User: The target is a DsrE family protein from Limnobacter.

Target sequence: MNVIRVIFHVSDADKWPVALANVQNLLHAASDASSDVHLLANSGAVAFLNQASNQEQLQRMRNLTELGAQFLVCANSLKGHGISQDEVPEWMTIVPVGVLTLIDRQSQGFAYIKP

Starting minibinder: GRVYTVIKDLRYPPSERRALRREFDSIAAEAYDAAARVGLRVVGALLRKGDSDHDVVLRFREND

Folding the sequences together gives this model.
Amino acid sequence: MNVIRVIFHVSDADKWPVALANVQNLLHAASDASSDVHLLANSGAVAFLNQASNQEQLQRMRNLTELGAQFLVCANSLKGHGISQDEVPEWMTIVPVGVLTLIDRQSQGFAYIKP
Amino acid sequence: GRVYTVIKDLRYPPSERRALRREFDSIAAEAYDAAARVGLRVVGALLRKGDSDHDVVLRFREND
């Protein structure tokens, strides 16, 4: 069995560094195997999109997306932070209800990890 | 049936007891609404208070 299926959940902006390191390490560990590595950001985690100094984080996340990670963001959290969906990078997926997406991934056999 | 877990951070610190209670109640209400929409039952809503952890653990169960 070589398939790794994990959904990371980040709801606090302070957790981004450890969460992204975990995504990178998991993708590296699965380099010769199929993997489904997703990360859902909701609540305060989406606030990084409003930060003027977010370029390094955006580039890191884009690089991880190119390596196969899928970044998801909760639409309700974007609205709560005044972030237009047009401001979300195209390589991120907007989901309507984050909790339901987390449940759906677990029903598909994803491990749930909240750093 | 399977049980699914979702953890939600709390915004208010333990010293803000009334605001924290309201936040917990809101999270629980949202969990019940979400579960009802997809045919799940809420089987747990646990407030965790620790030095480094401050969150609500939600558990949902599939109907039989």

All structures and binding effects here are computed by a model, not measured.

What does V6R do? The binder's V6, on its first strand, rests against target V99 and L102.

Model: It is predicted to weaken binding sharply, and the model finds no reliable placement for the mutant. A long, charged arginine probably fits poorly between these hydrophobic side chains.

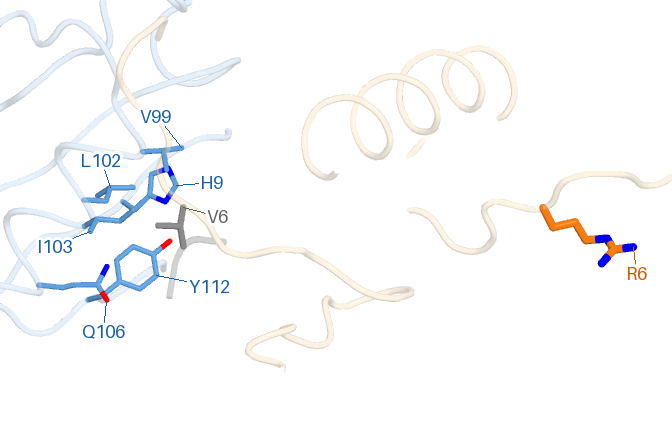
V6R overlaid on the earlier pose near target V99 and L102, with the old side chain gray, the new one orange and target residues blue. Dashes in these pictures mark polar contacts in a single prediction; the text goes by what most predictions agree on, which may be fewer bonds.

User: What about Y4R, I7A and D9E on the same strand? Y4 lies against target I103, Q106 and S107. I7 contacts target Y112 and K114, with a backbone hydrogen bond to Y112. D9 hydrogen-bonds to target S11 and forms a salt bridge with K114, near the like-charged D12.

Model: Expect a large drop in affinity, with no dependable pose. Losing the ring, trimming the isoleucine or lengthening the acid could each be responsible.

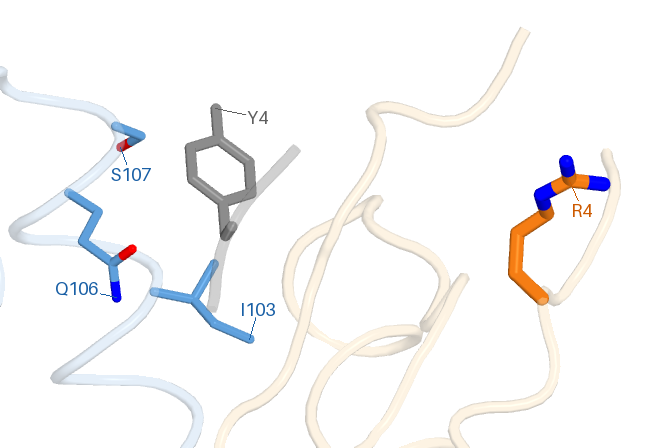
Y4R overlaid on the earlier pose beside target I103, Q106 and S107.

User: And Y4V alone, where the tyrosine covers target I103, Q106 and S107?

Model: Binding is predicted to weaken greatly, and the complex becomes uncertain. Valine suits a strand but is probably too short to cover that stretch of target helix.

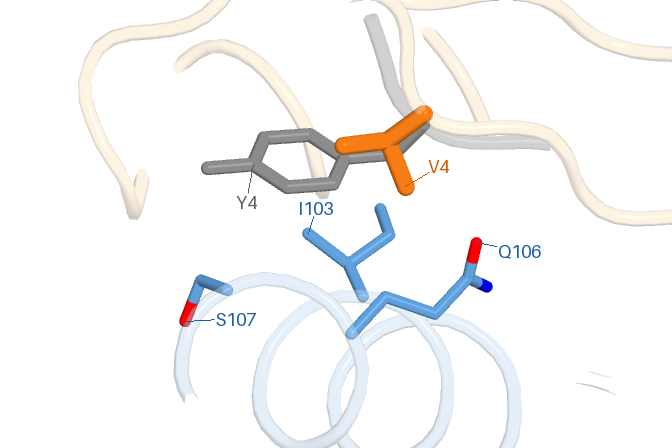
Y4V beside target I103, Q106 and S107.

User: How do K8E and L40V fare? Binder K8 grazes target N42 and V99, while L40, in a loop, leans on target I103.

Model: The pair is expected to reduce affinity steeply, leaving no trustworthy pose. The charge reversal may be unfavorable, or valine may fall short of I103, but this mutant cannot separate the two.

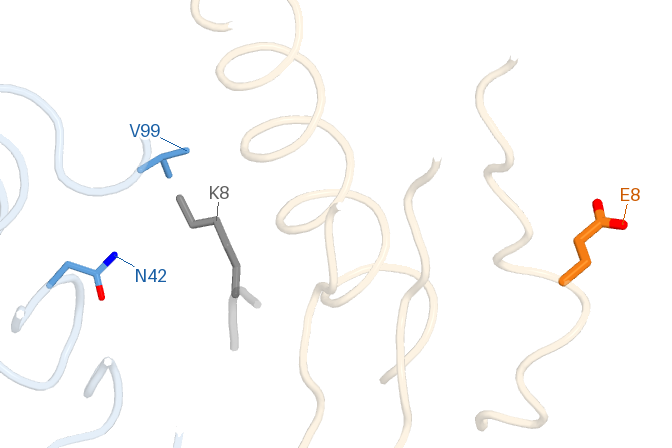
K8E overlaid on the earlier pose near target N42 and V99.

User: Binder T5 makes a backbone hydrogen bond to target Q106. What happens with T5H?

Model: The prediction is much weaker binding, without a settled pose. Histidine could make the same backbone bond, so that contact doesn't explain the loss. Threonine's preference for strands may matter.

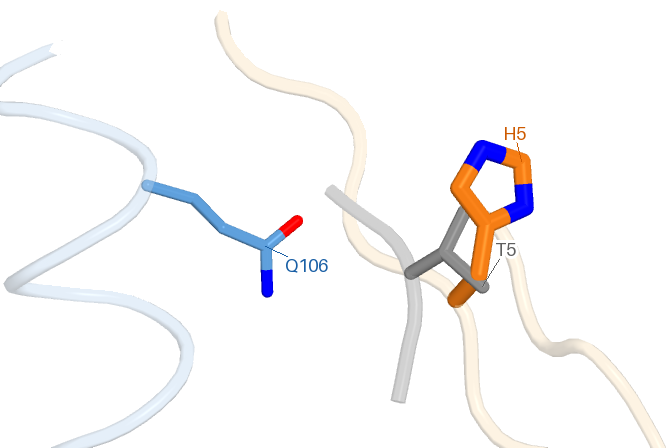
T5H overlaid on the earlier pose beside target Q106.

User: Y32R and A34V are both in the binder's helix. Y32 has no persistent target contact, and A34 touches target L100. What follows?

Model: They are predicted to strengthen binding, and this mutant becomes the incumbent. R32 makes no lasting contact either, while V34 still meets L100. The larger hydrophobic side chain may fit more snugly there, though neither substitution is tested alone.

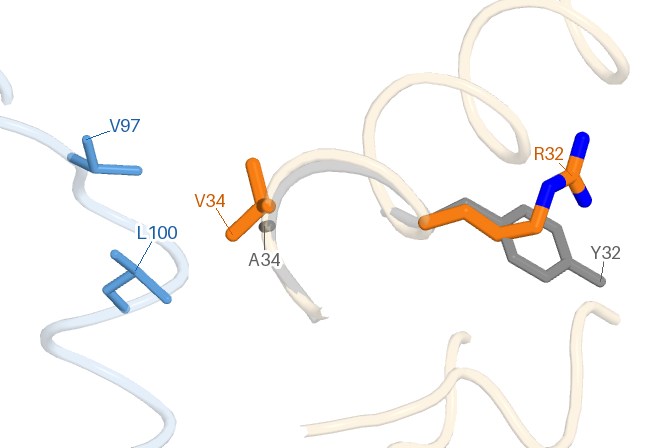
A34V and Y32R, shown with target V97 and L100.

User: What of Y4F, R11K and D64N? Y4 sits on target I103, Q106 and S107, and the two loop residues have no consistent target contact.

Model: This set is expected to enhance affinity, so all three carry forward. F4 keeps the tyrosine's partners, K11 and N64 make no regular contact, and binder R2 now nestles against target S107. The hydroxyl at position 4 seems dispensable, but the gain cannot be assigned to one substitution.

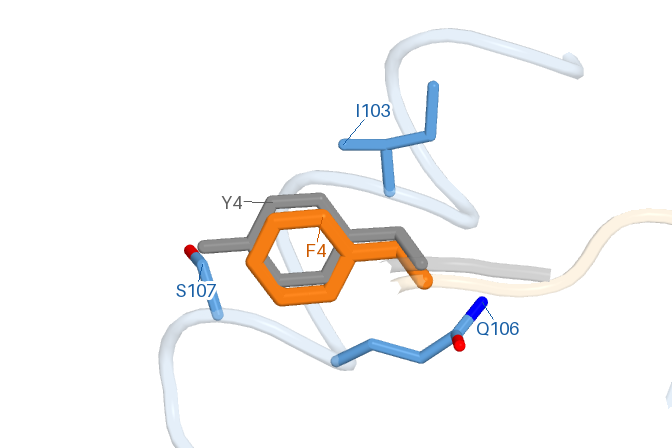
Y4F beside target I103, Q106 and S107.

User: In this incumbent, K8 only brushes target V99. What does K8I do?

Model: It is predicted to strengthen binding and joins the incumbent. I8 lightly touches target H9, S11, N42, S43 and V99. Its neighbors change more: binder I7 gains a backbone hydrogen bond to target H9 while losing its packing against Y112, and binder D9 gains a backbone bond and packing with target S11. The strand-favoring isoleucine plausibly helps this segment line up with the target.

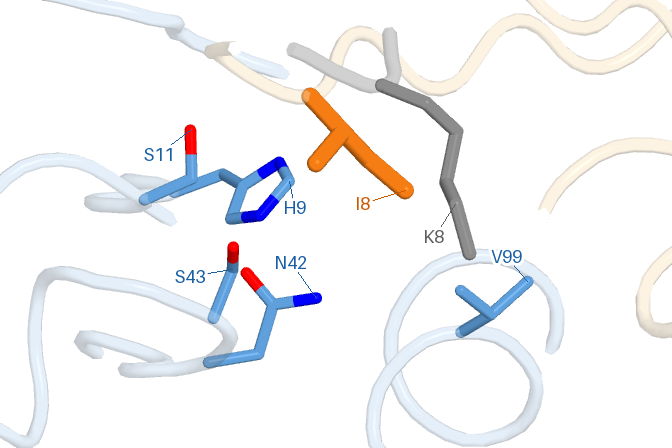
K8I among target H9, S11, N42, S43 and V99.

User: How about R2N with E30T? Binder R2 rests on target S107 and hydrogen-bonds to its backbone, and E30, in the helix, just reaches target N76.

Model: A large loss of affinity is expected, and the model cannot place the binder with confidence. Both replacements are shorter, so either may fail to reach its partner.

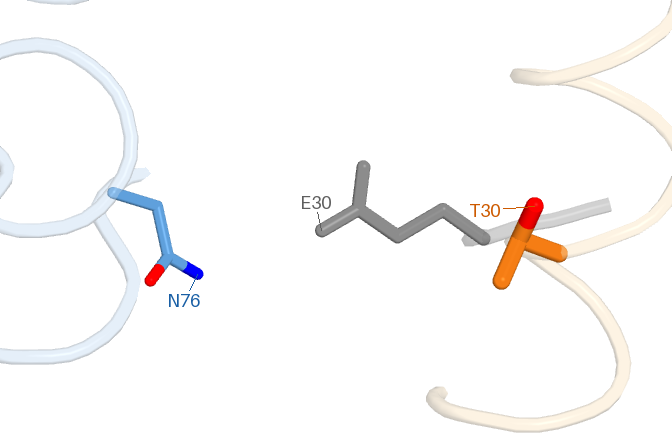
E30T overlaid on the earlier pose near target N76.

User: Consider I8S, K11H and F60D. I8 skims target H9, S11, N42, S43 and V99. K11 now forms salt bridges with target D12 and D14, and F60, on the third strand, presses on target V99 and I103.

Model: Together they are predicted to weaken binding severely, with no credible pose. Each is a plausible cause: serine favors strands less, histidine is mostly uncharged, and aspartate brings a charge to a hydrophobic patch.

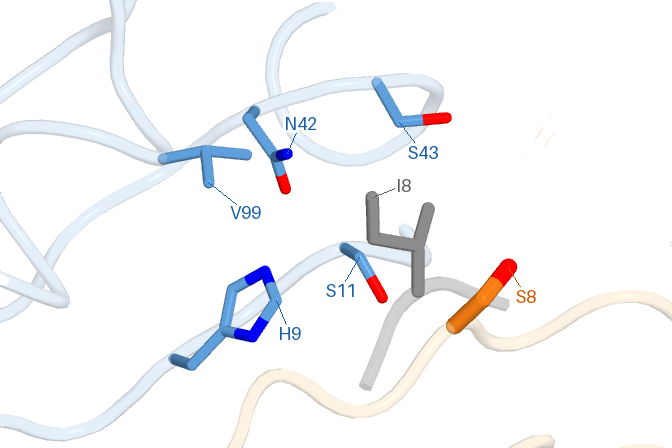
I8S among target H9, S11, N42, S43 and V99.

User: What if F60W alone changes the ring that lies on target V99 and I103?

Model: Affinity is expected to fall sharply, and no convincing pose emerges. Tryptophan is also aromatic, but may be too bulky for this space.

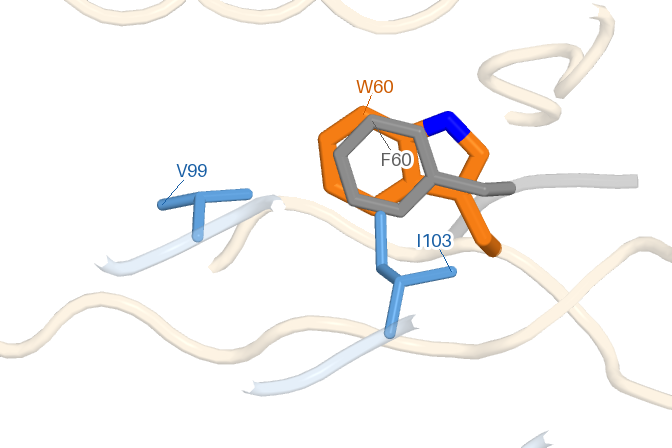
F60W overlaid on the earlier pose beside target V99 and I103.

User: And F60I, facing the same two target residues?

Model: This too is predicted to weaken binding greatly. I60 keeps target I103 but loses V99. Hydrophobicity alone seems insufficient, and phenylalanine's size and flat shape probably let it span both.

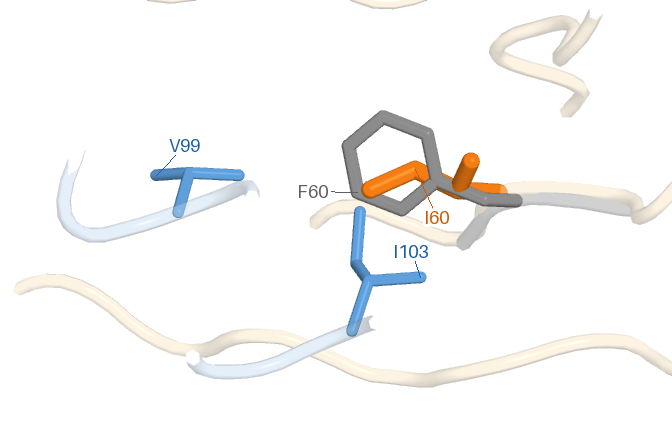
F60I beside target V99 and I103.

User: What comes of R32W and L40F? Binder R32 has no stable target contact, and L40 lies against target I103.

Model: Predicted binding strengthens, making this mutant the incumbent. W32 makes no sustained contact, and F40 stays on I103. Binder E30 and L58 gain packing on target V97 and V99 respectively, while binder F4 loses target I103, V6 loses V99 and V38 loses L100. The larger ring may reseat the binder on the hydrophobic patch, although an indirect effect of W32 is also possible.

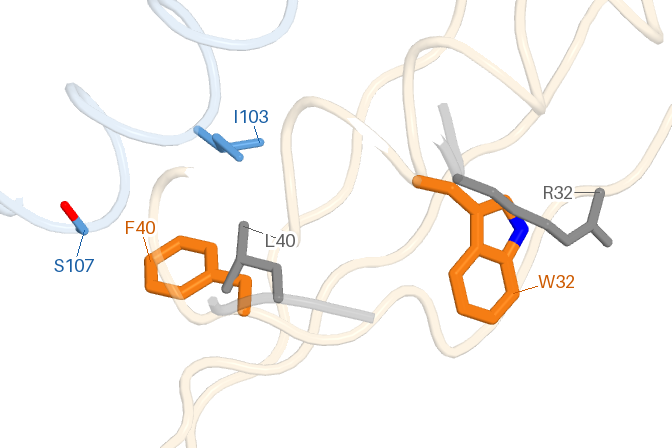
L40F and R32W, shown with target I103 and S107.

User: Binder R2 still hydrogen-bonds to the backbone of target S107. What does R2Q do?

Model: It is expected to reduce affinity, so R2 stays. Q2 has no lasting target contact. Binder V38 regains target L100, but binder E30 and L58 lose target V97 and V99. Arginine's reach and hydrogen-bond donors probably help secure this end of the strand.

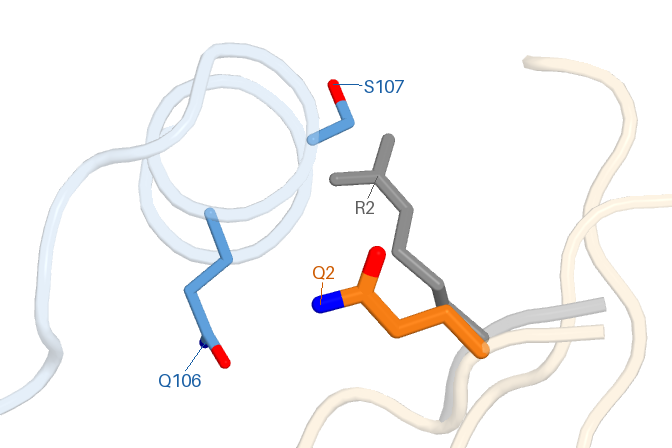
R2Q near target Q106 and S107.

User: What about F4T, F60W and E62K? F4 contacts target Q106 and S107, F60 covers target V99 and I103, and E62, in a loop, grazes target S107.

Model: Much weaker binding is predicted, and the pose is unresolved. F60W alone was already costly in an earlier incumbent, and threonine removes the ring at position 4 as valine did, so this says little about E62K.

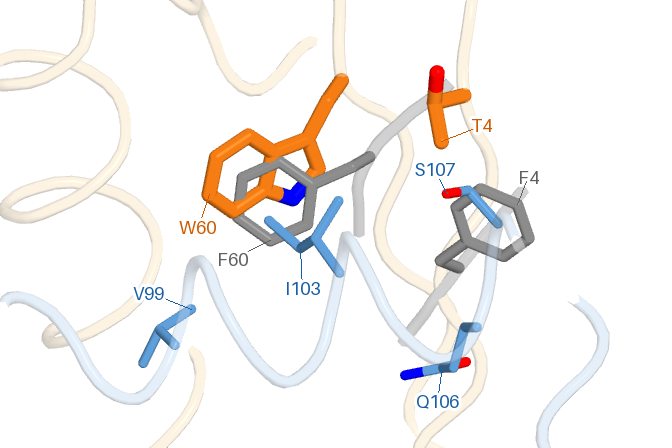
F60W and F4T beside target V99, I103, Q106 and S107.

User: And E62R by itself, given the glutamate's slight contact with target S107?

Model: It is expected to reduce affinity greatly. R62 still only brushes S107, but binder R2 loses its hydrogen bond to that residue. Binder E30 and L58 lose target V97 and V99, while binder V34 picks up V97 and V38 picks up L100. The new positive charge may repel R2 and shift the binder.

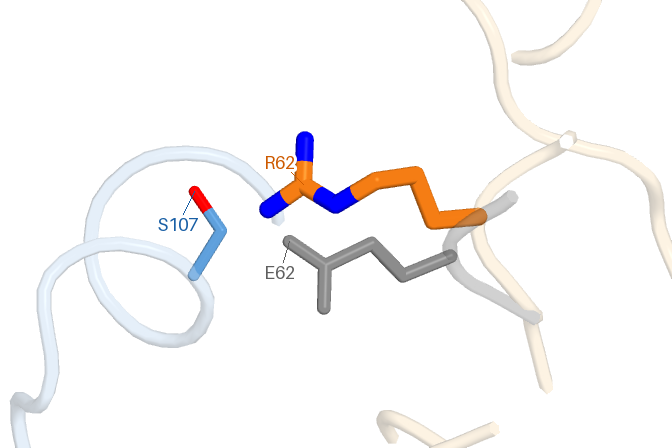
E62R near target S107.

User: Which design is best overall?

Model: The incumbent carrying Y4F, K8I, R11K, Y32W, A34V, L40F and D64N. It is predicted to bind far more strongly than the starting design, with a confidently modelled interface.

Final sequence: GRVFTVIIDLKYPPSERRALRREFDSIAAEAWDVAARVGFRVVGALLRKGDSDHDVVLRFRENN

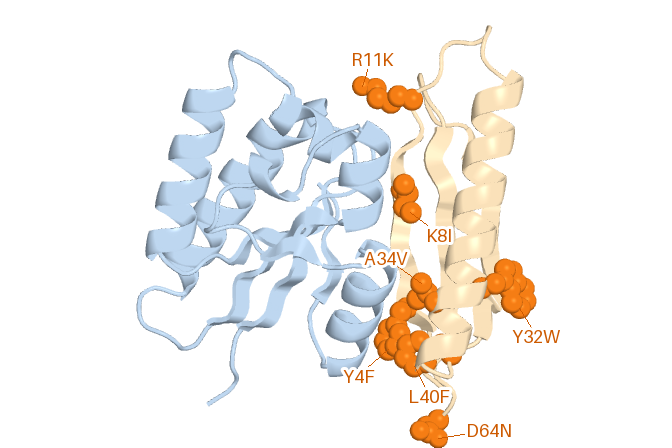
The final complex, with the target pale blue, the binder pale orange and side chains that differ from the start as orange spheres.

User: What does this target want from a binder?

Model: The predictions favor a strand held by backbone hydrogen bonds, from binder T5, I7 and D9 to target Q106, H9, Y112 and S11. Strand-friendly side chains suit it, notably threonine at 5 and isoleucine at 8.

Alongside, they favor well-fitted hydrophobic residues: binder V6 on target L102, V34 on L100 and I103, F40 on I103, L58 on V99, and F60 across V99 and I103. An aromatic ring at binder position 4 covers target Q106 and S107.

Polar contacts complete the modelled interface. Binder R2 bonds to the backbone of target S107, D9 pairs with target K114, K11 with target D12 and D14, and E30 hydrogen-bonds to target N76. Of these binder residues, only R2 is tested alone.

The predictions disfavor arginine at binder positions 6 and 62, a small side chain at 4, histidine at 5, glutamine at 2, and either tryptophan or isoleucine in place of F60.